# Fitting a minibinder to a zinc-ribbon protein

How can a small protein cover exposed aromatic side chains while also satisfying the charged groups around them? That is the problem posed by this site on a zinc-ribbon domain containing protein from Pseudoalteromonas.

Target: MYLNHPRYGNKPITTNTSVTIEAIENAHWRYSRLKYFPNTVILADIKKQNYAIFPRTLYVDIEEHCETCSKAFIFFAQEQQYWFEILGFWVDSHCTRCFECRKHARYILTLRKRYDMLTSLANKTASEKTQRIELANTLYCLGIIKNINKVRD

Starting binder, 68 residues: SLRRMPGVPDRVYQRVRRQFSRQLDALDPDVEVLMEAEERGPGRYRVTLEAVEDDVADGTLRFDLRLQ

All structures and effects here come from a prediction model, and real binding may differ. Each mutant is made from the running best and compared with it. Swaps are always in the binder.

## Mutant 1

Q: What is the expected affinity change for L49Y, V56I and R62Y?

A: A large decrease. Binder L49 packs on target W90, V56's backbone hydrogen-bonds to target R102, and R62 forms a salt bridge with target E67. Tyrosine cannot keep that charge pair, but the mutant has no reliable pose, so the cause is uncertain.

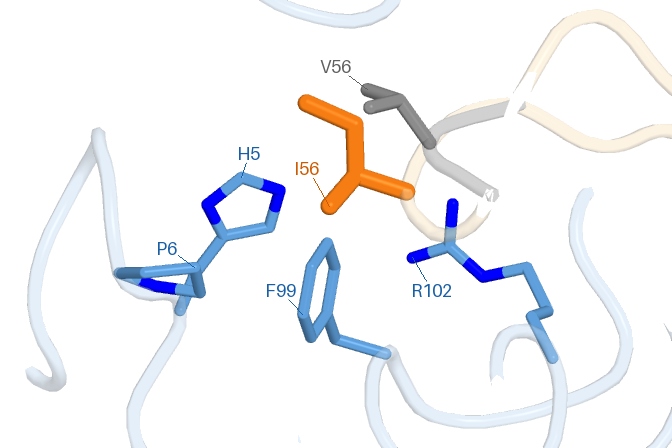
V56I (old side chain gray, new orange), laid onto the earlier pose near target P6, F99 and R102 (blue). In every panel, a dashed line is a polar contact in that particular model; the discussion ignores those that don't recur across predictions.

## Mutant 2

Q: With D28E, E32L and V56I, is the binder predicted to hold on as well as before?

A: Yes, about as well. E28 keeps the backbone hydrogen bond to target L87. L32 trades a salt bridge with target K113 for packing on L109, while I56 adds packing on target F99, R102, K103 and R106. Gains and losses may cancel, and the starting design stays.

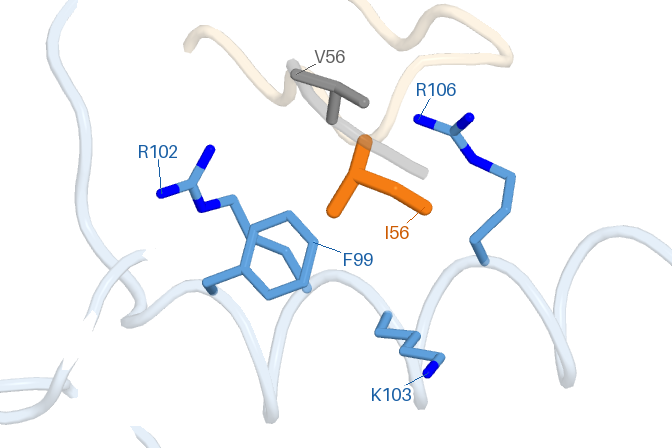
V56I with target F99, R102, K103 and R106.

## Mutant 3

Q: Which direction does predicted affinity move with A57S, D58L and T60F?

A: Sharply downward. Binder A57 packs on target W83 and F89, D58 pairs with target R97, and T60 hydrogen-bonds to target T96. Greasy replacements for two polar side chains may be costly, though the model cannot place this mutant with confidence.

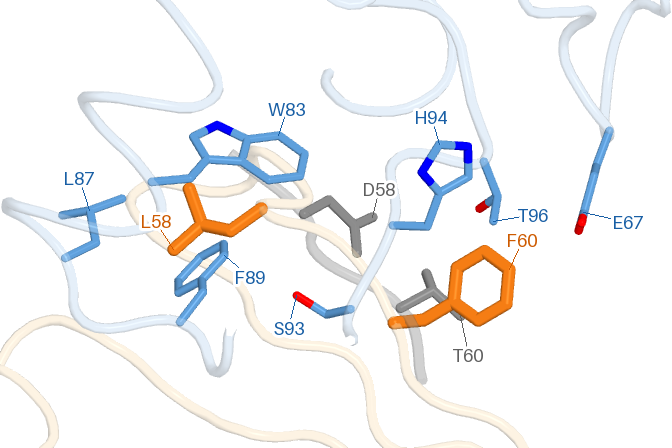
D58L and T60F, laid onto the earlier pose near target S93, H94 and T96.

## Mutant 4

Q: Would G59P and L61R likely compromise the binder's hold?

A: Yes, severely, by prediction. P59 packs on target W83, F89 and S93, which glycine hardly reaches, but proline lacks the backbone NH that a strand normally uses. R61 keeps leucine's contact with target W90 and loses D92 and S93. Either swap could be responsible.

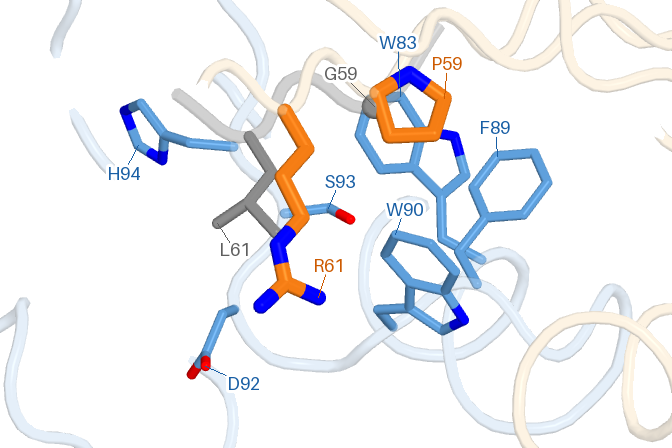
G59P and L61R with target W83, F89, W90, D92 and S93.

## Mutant 5

Q: What affinity change is expected for L27F, E53D and R62I?

A: A large decrease. F27 still packs on target F89 and W90, adding G88, and D53 still meets target L87. I62 loses the salt bridge to target E67, and binder T60 lets go of target T96, suggesting that this end of the strand loosens.

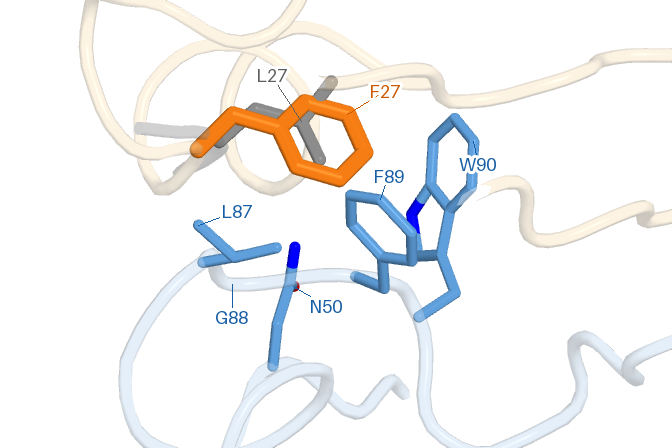
L27F with target G88, F89 and W90.

## Mutant 6

Q: Does the D28N, D55E, D58Q mutant keep its modelled hold?

A: Yes, essentially unchanged, and it is not adopted. N28 keeps its contacts with target L87 and adds a hydrogen bond to I86's backbone. Binder position 55 stays peripheral. Q58 still packs on target R102 but loses the R97 salt bridge, which therefore seems dispensable here.

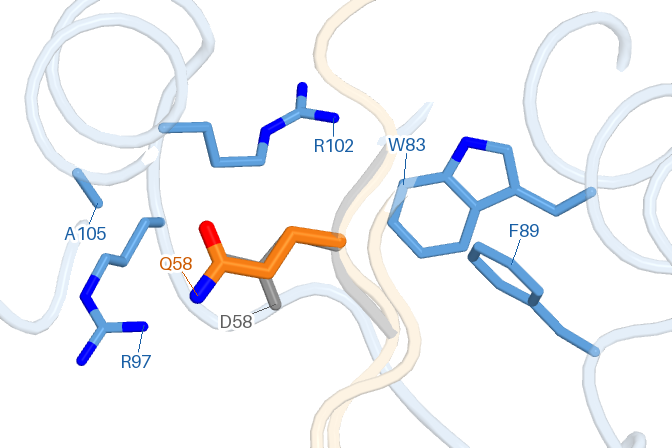
D58Q with target R97 and R102.

## Mutant 7

Q: Which way does predicted affinity move with A51Q and G59A?

A: Upward, making this the running best. Q51 extends alanine's packing on target F89 to W90, and hydrogen-bonds to target S93 and the W90 backbone. A59 rests a methyl group on target W83 and F89, which glycine only grazes. Both plausibly fill unused space, but their shares cannot be separated.

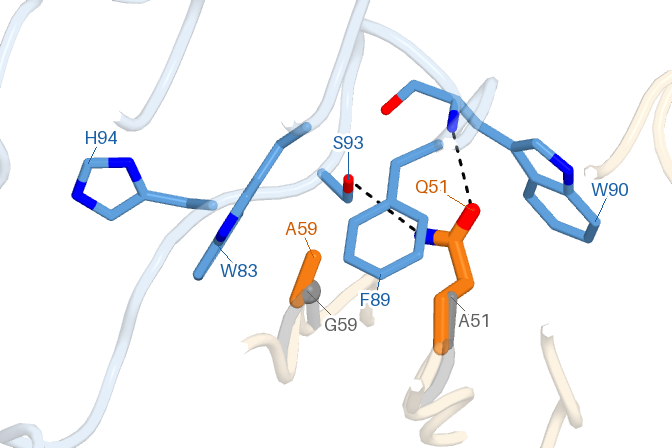
G59A and A51Q with target W83, F89, W90 and S93.

## Mutant 8

Q: Would E32L and D54Q likely weaken the hold?

A: Yes, a weaker hold is predicted. L32 gives up the salt bridge to target K113, and Q54 loses a backbone hydrogen bond to target R106. Both remove negative charge beside a positive helix. E32L was tolerated in mutant 2, which casts some suspicion on D54Q, although the background differs.

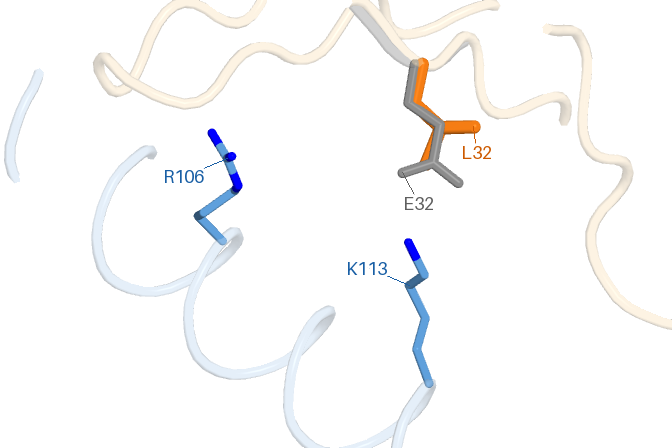
E32L with target R106 and K113.

## Mutant 9

Q: What is the expected affinity change for R3S, L27Q and D54R?

A: A decrease. S3 drops arginine's like-charge contact with target K113, and polar Q27 shifts from target F89 to W90. R54 loses the backbone hydrogen bond to target R106 and brings positive charge near it, possibly outweighing any relief at position 3.

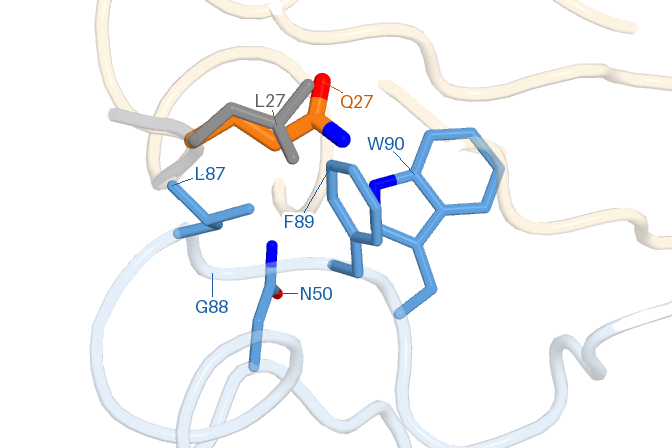
L27Q with target F89 and W90.

## Mutant 10

Q: With R3H and R22E, is the binder expected to hold on as well as before?

A: Yes, about equally, so the running best stands. H3 leaves target K113, and E22 loses arginine's glancing contact with target Y51 and A52. Neither arginine appears to contribute much.

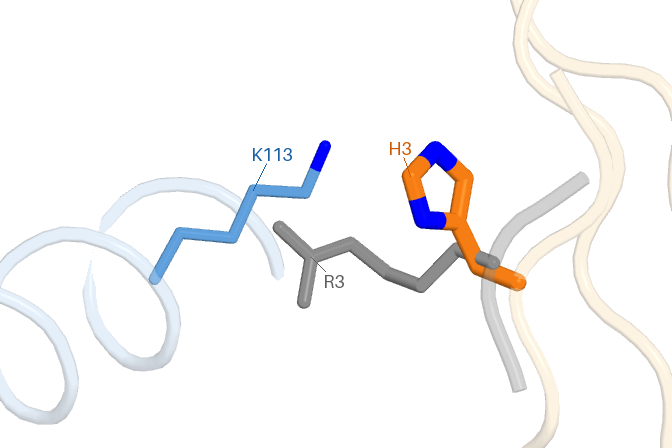
R3H with target K113.

## Mutant 11

Q: Where does predicted affinity go with L34Y, E53I and D55S?

A: Downward. Y34 and I53 keep their predecessors' packing on target L109 and L87 respectively, and S55 remains marginal. However, binder V56 loses its contacts with target F99 and R102. Removing two acids near this basic surface may unsettle the adjoining loop.

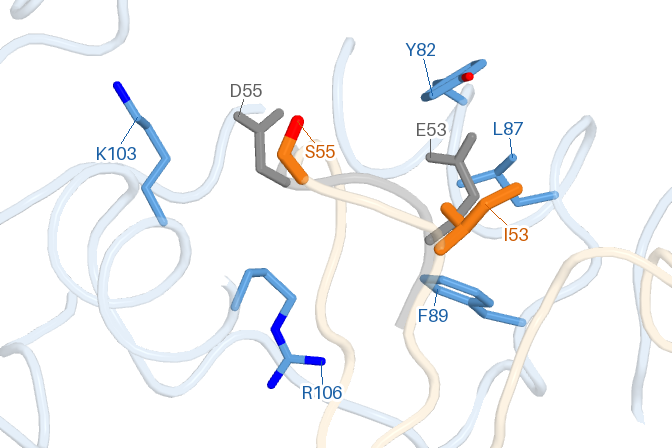
E53I and D55S with target L87, K103 and R106.

## Mutant 12

Q: Would Q23R, L34V and A57N likely compromise the hold?

A: Unlikely; it is predicted to tighten, and this becomes the running best. N57 keeps alanine's packing on target W83 and F89, adds L87, and hydrogen-bonds to W83. R23 retains its contacts with target N50 and W90 and reaches A52. V34 stays on target L109, while binder M5 joins it and E36 pairs with target R112. No swap can be credited alone.

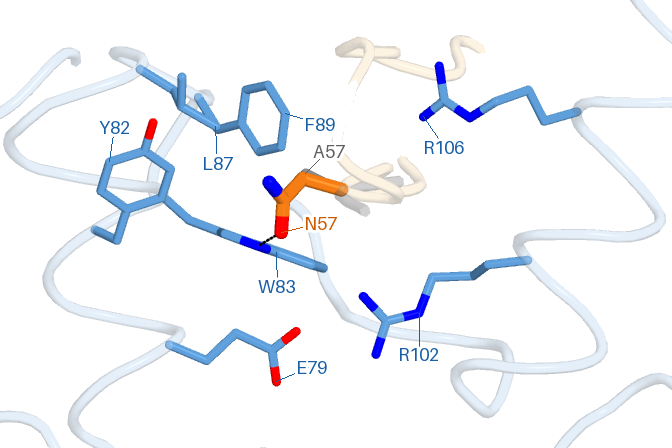
A57N with target W83, L87 and F89.

## Mutant 13

Q: What affinity change is expected for L24W, V56Q and A59F?

A: A large decrease. W24 stays on target W90, but Q56 loses valine's contacts with target R102 and K103. F59 reaches beyond target W83 and F89 to F75, F84, S93 and C95, while binder N57 and T60 lose packing. The ring may wedge the strand out of place.

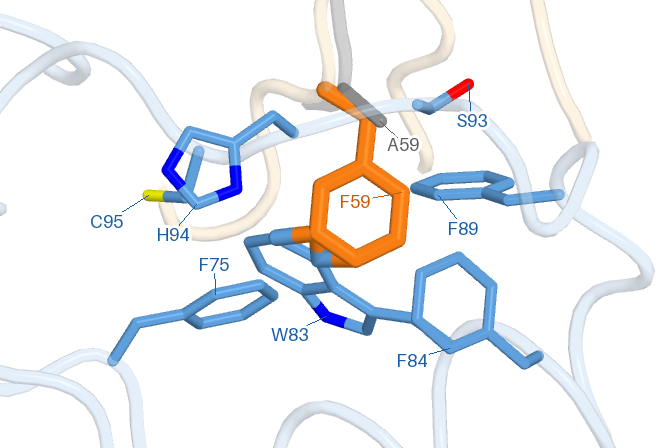
A59F with target F75, W83, F84, F89, S93 and C95.

## Mutant 14

Q: Does the N57P, A59G mutant keep its predicted hold?

A: No, it holds less well. P57 packs on target R102, abandoning asparagine's contacts with W83, L87 and F89. G59 barely reaches the target's aromatic rings, and binder V56 loses its contacts too. The strand seems less well seated.

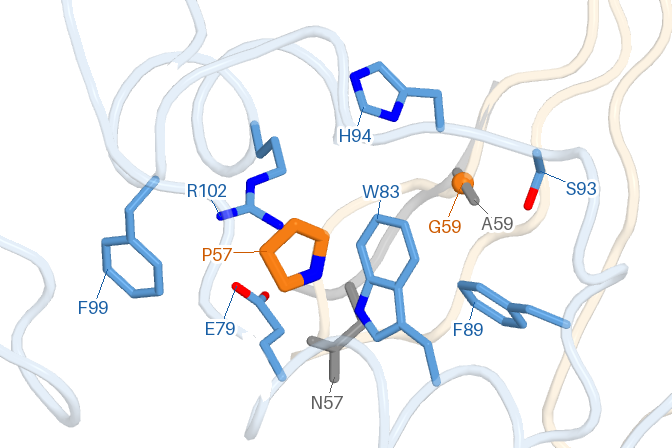
N57P and A59G with target W83, F89 and R102.

## Mutant 15

Q: Which direction does modelled affinity move with Q51I and A59Y?

A: Steeply downward. Isoleucine cannot make Q51's side-chain hydrogen bonds to target W90 and S93, and tyrosine may crowd target W83 and F89, where alanine fits. With no dependable pose, both explanations are tentative.

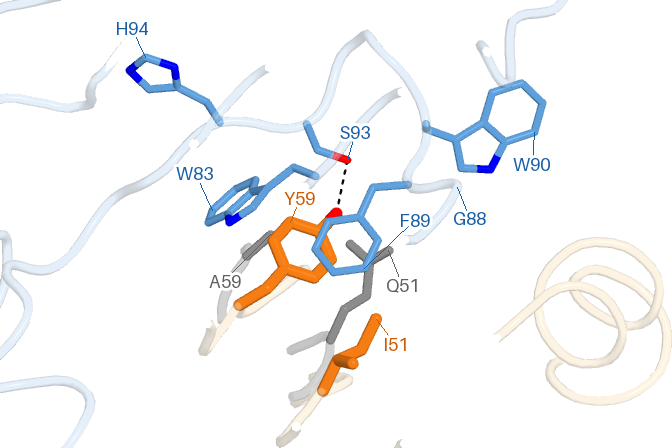
A59Y and Q51I with target W83, F89, W90 and S93.

## Mutant 16

Q: Would L27M, Q51R and D55M likely weaken the hold?

A: Yes, greatly, according to the model. Binder L27 and Q51 both cover target F89 and W90, whereas D55 only brushes target R106. Long, charged arginine may not fit where glutamine does, but the pose is too uncertain to tell.

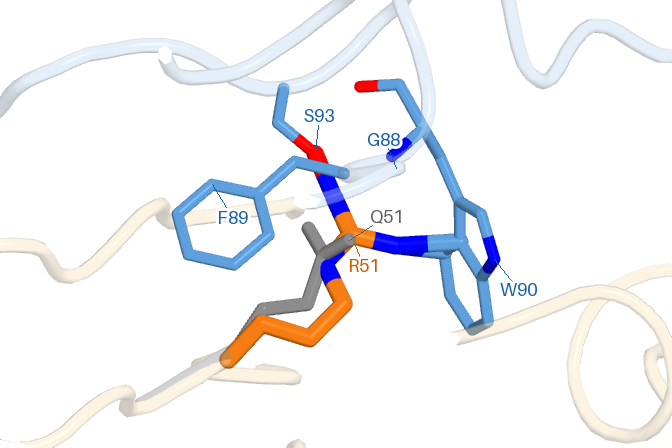
Q51R with target F89, W90 and S93.

## What this target wants

Mutant 12 is the best overall, carrying Q23R, L34V, A51Q, A57N and G59A. It is predicted to bind far better than the start, with a confidently modelled interface.

Final binder: SLRRMPGVPDRVYQRVRRQFSRRLDALDPDVEVVMEAEERGPGRYRVTLEQVEDDVNDATLRFDLRLQ

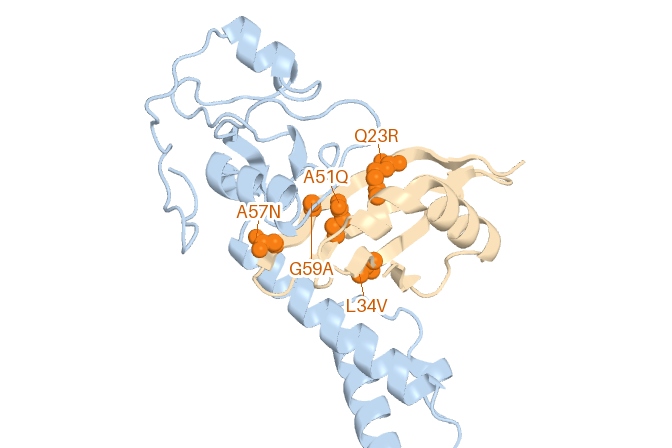
The final complex, with the target pale blue, the binder pale orange and changed side chains as orange spheres.

The predictions favor covering target F89 and W90 with nonpolar side chains such as binder L24, L27, L49 and L61. Beside them, they favor amides that both pack and hydrogen-bond: Q51 at target W90 and S93, and N57 at target W83. Position 59 appears to suit alanine, and position 56 valine or isoleucine.

Around the edge, the favored design keeps R62 facing target E67, T60 against target H94 and T96, and acids such as D54 and E36 facing the target's basic helix. Binder positions 3, 22 and 28 look more forgiving.

The predictions argue against aromatic rings at 59, proline at 57 or 59, and replacing Q51, D54 or R62. Because every swap came with others, these preferences remain inferences.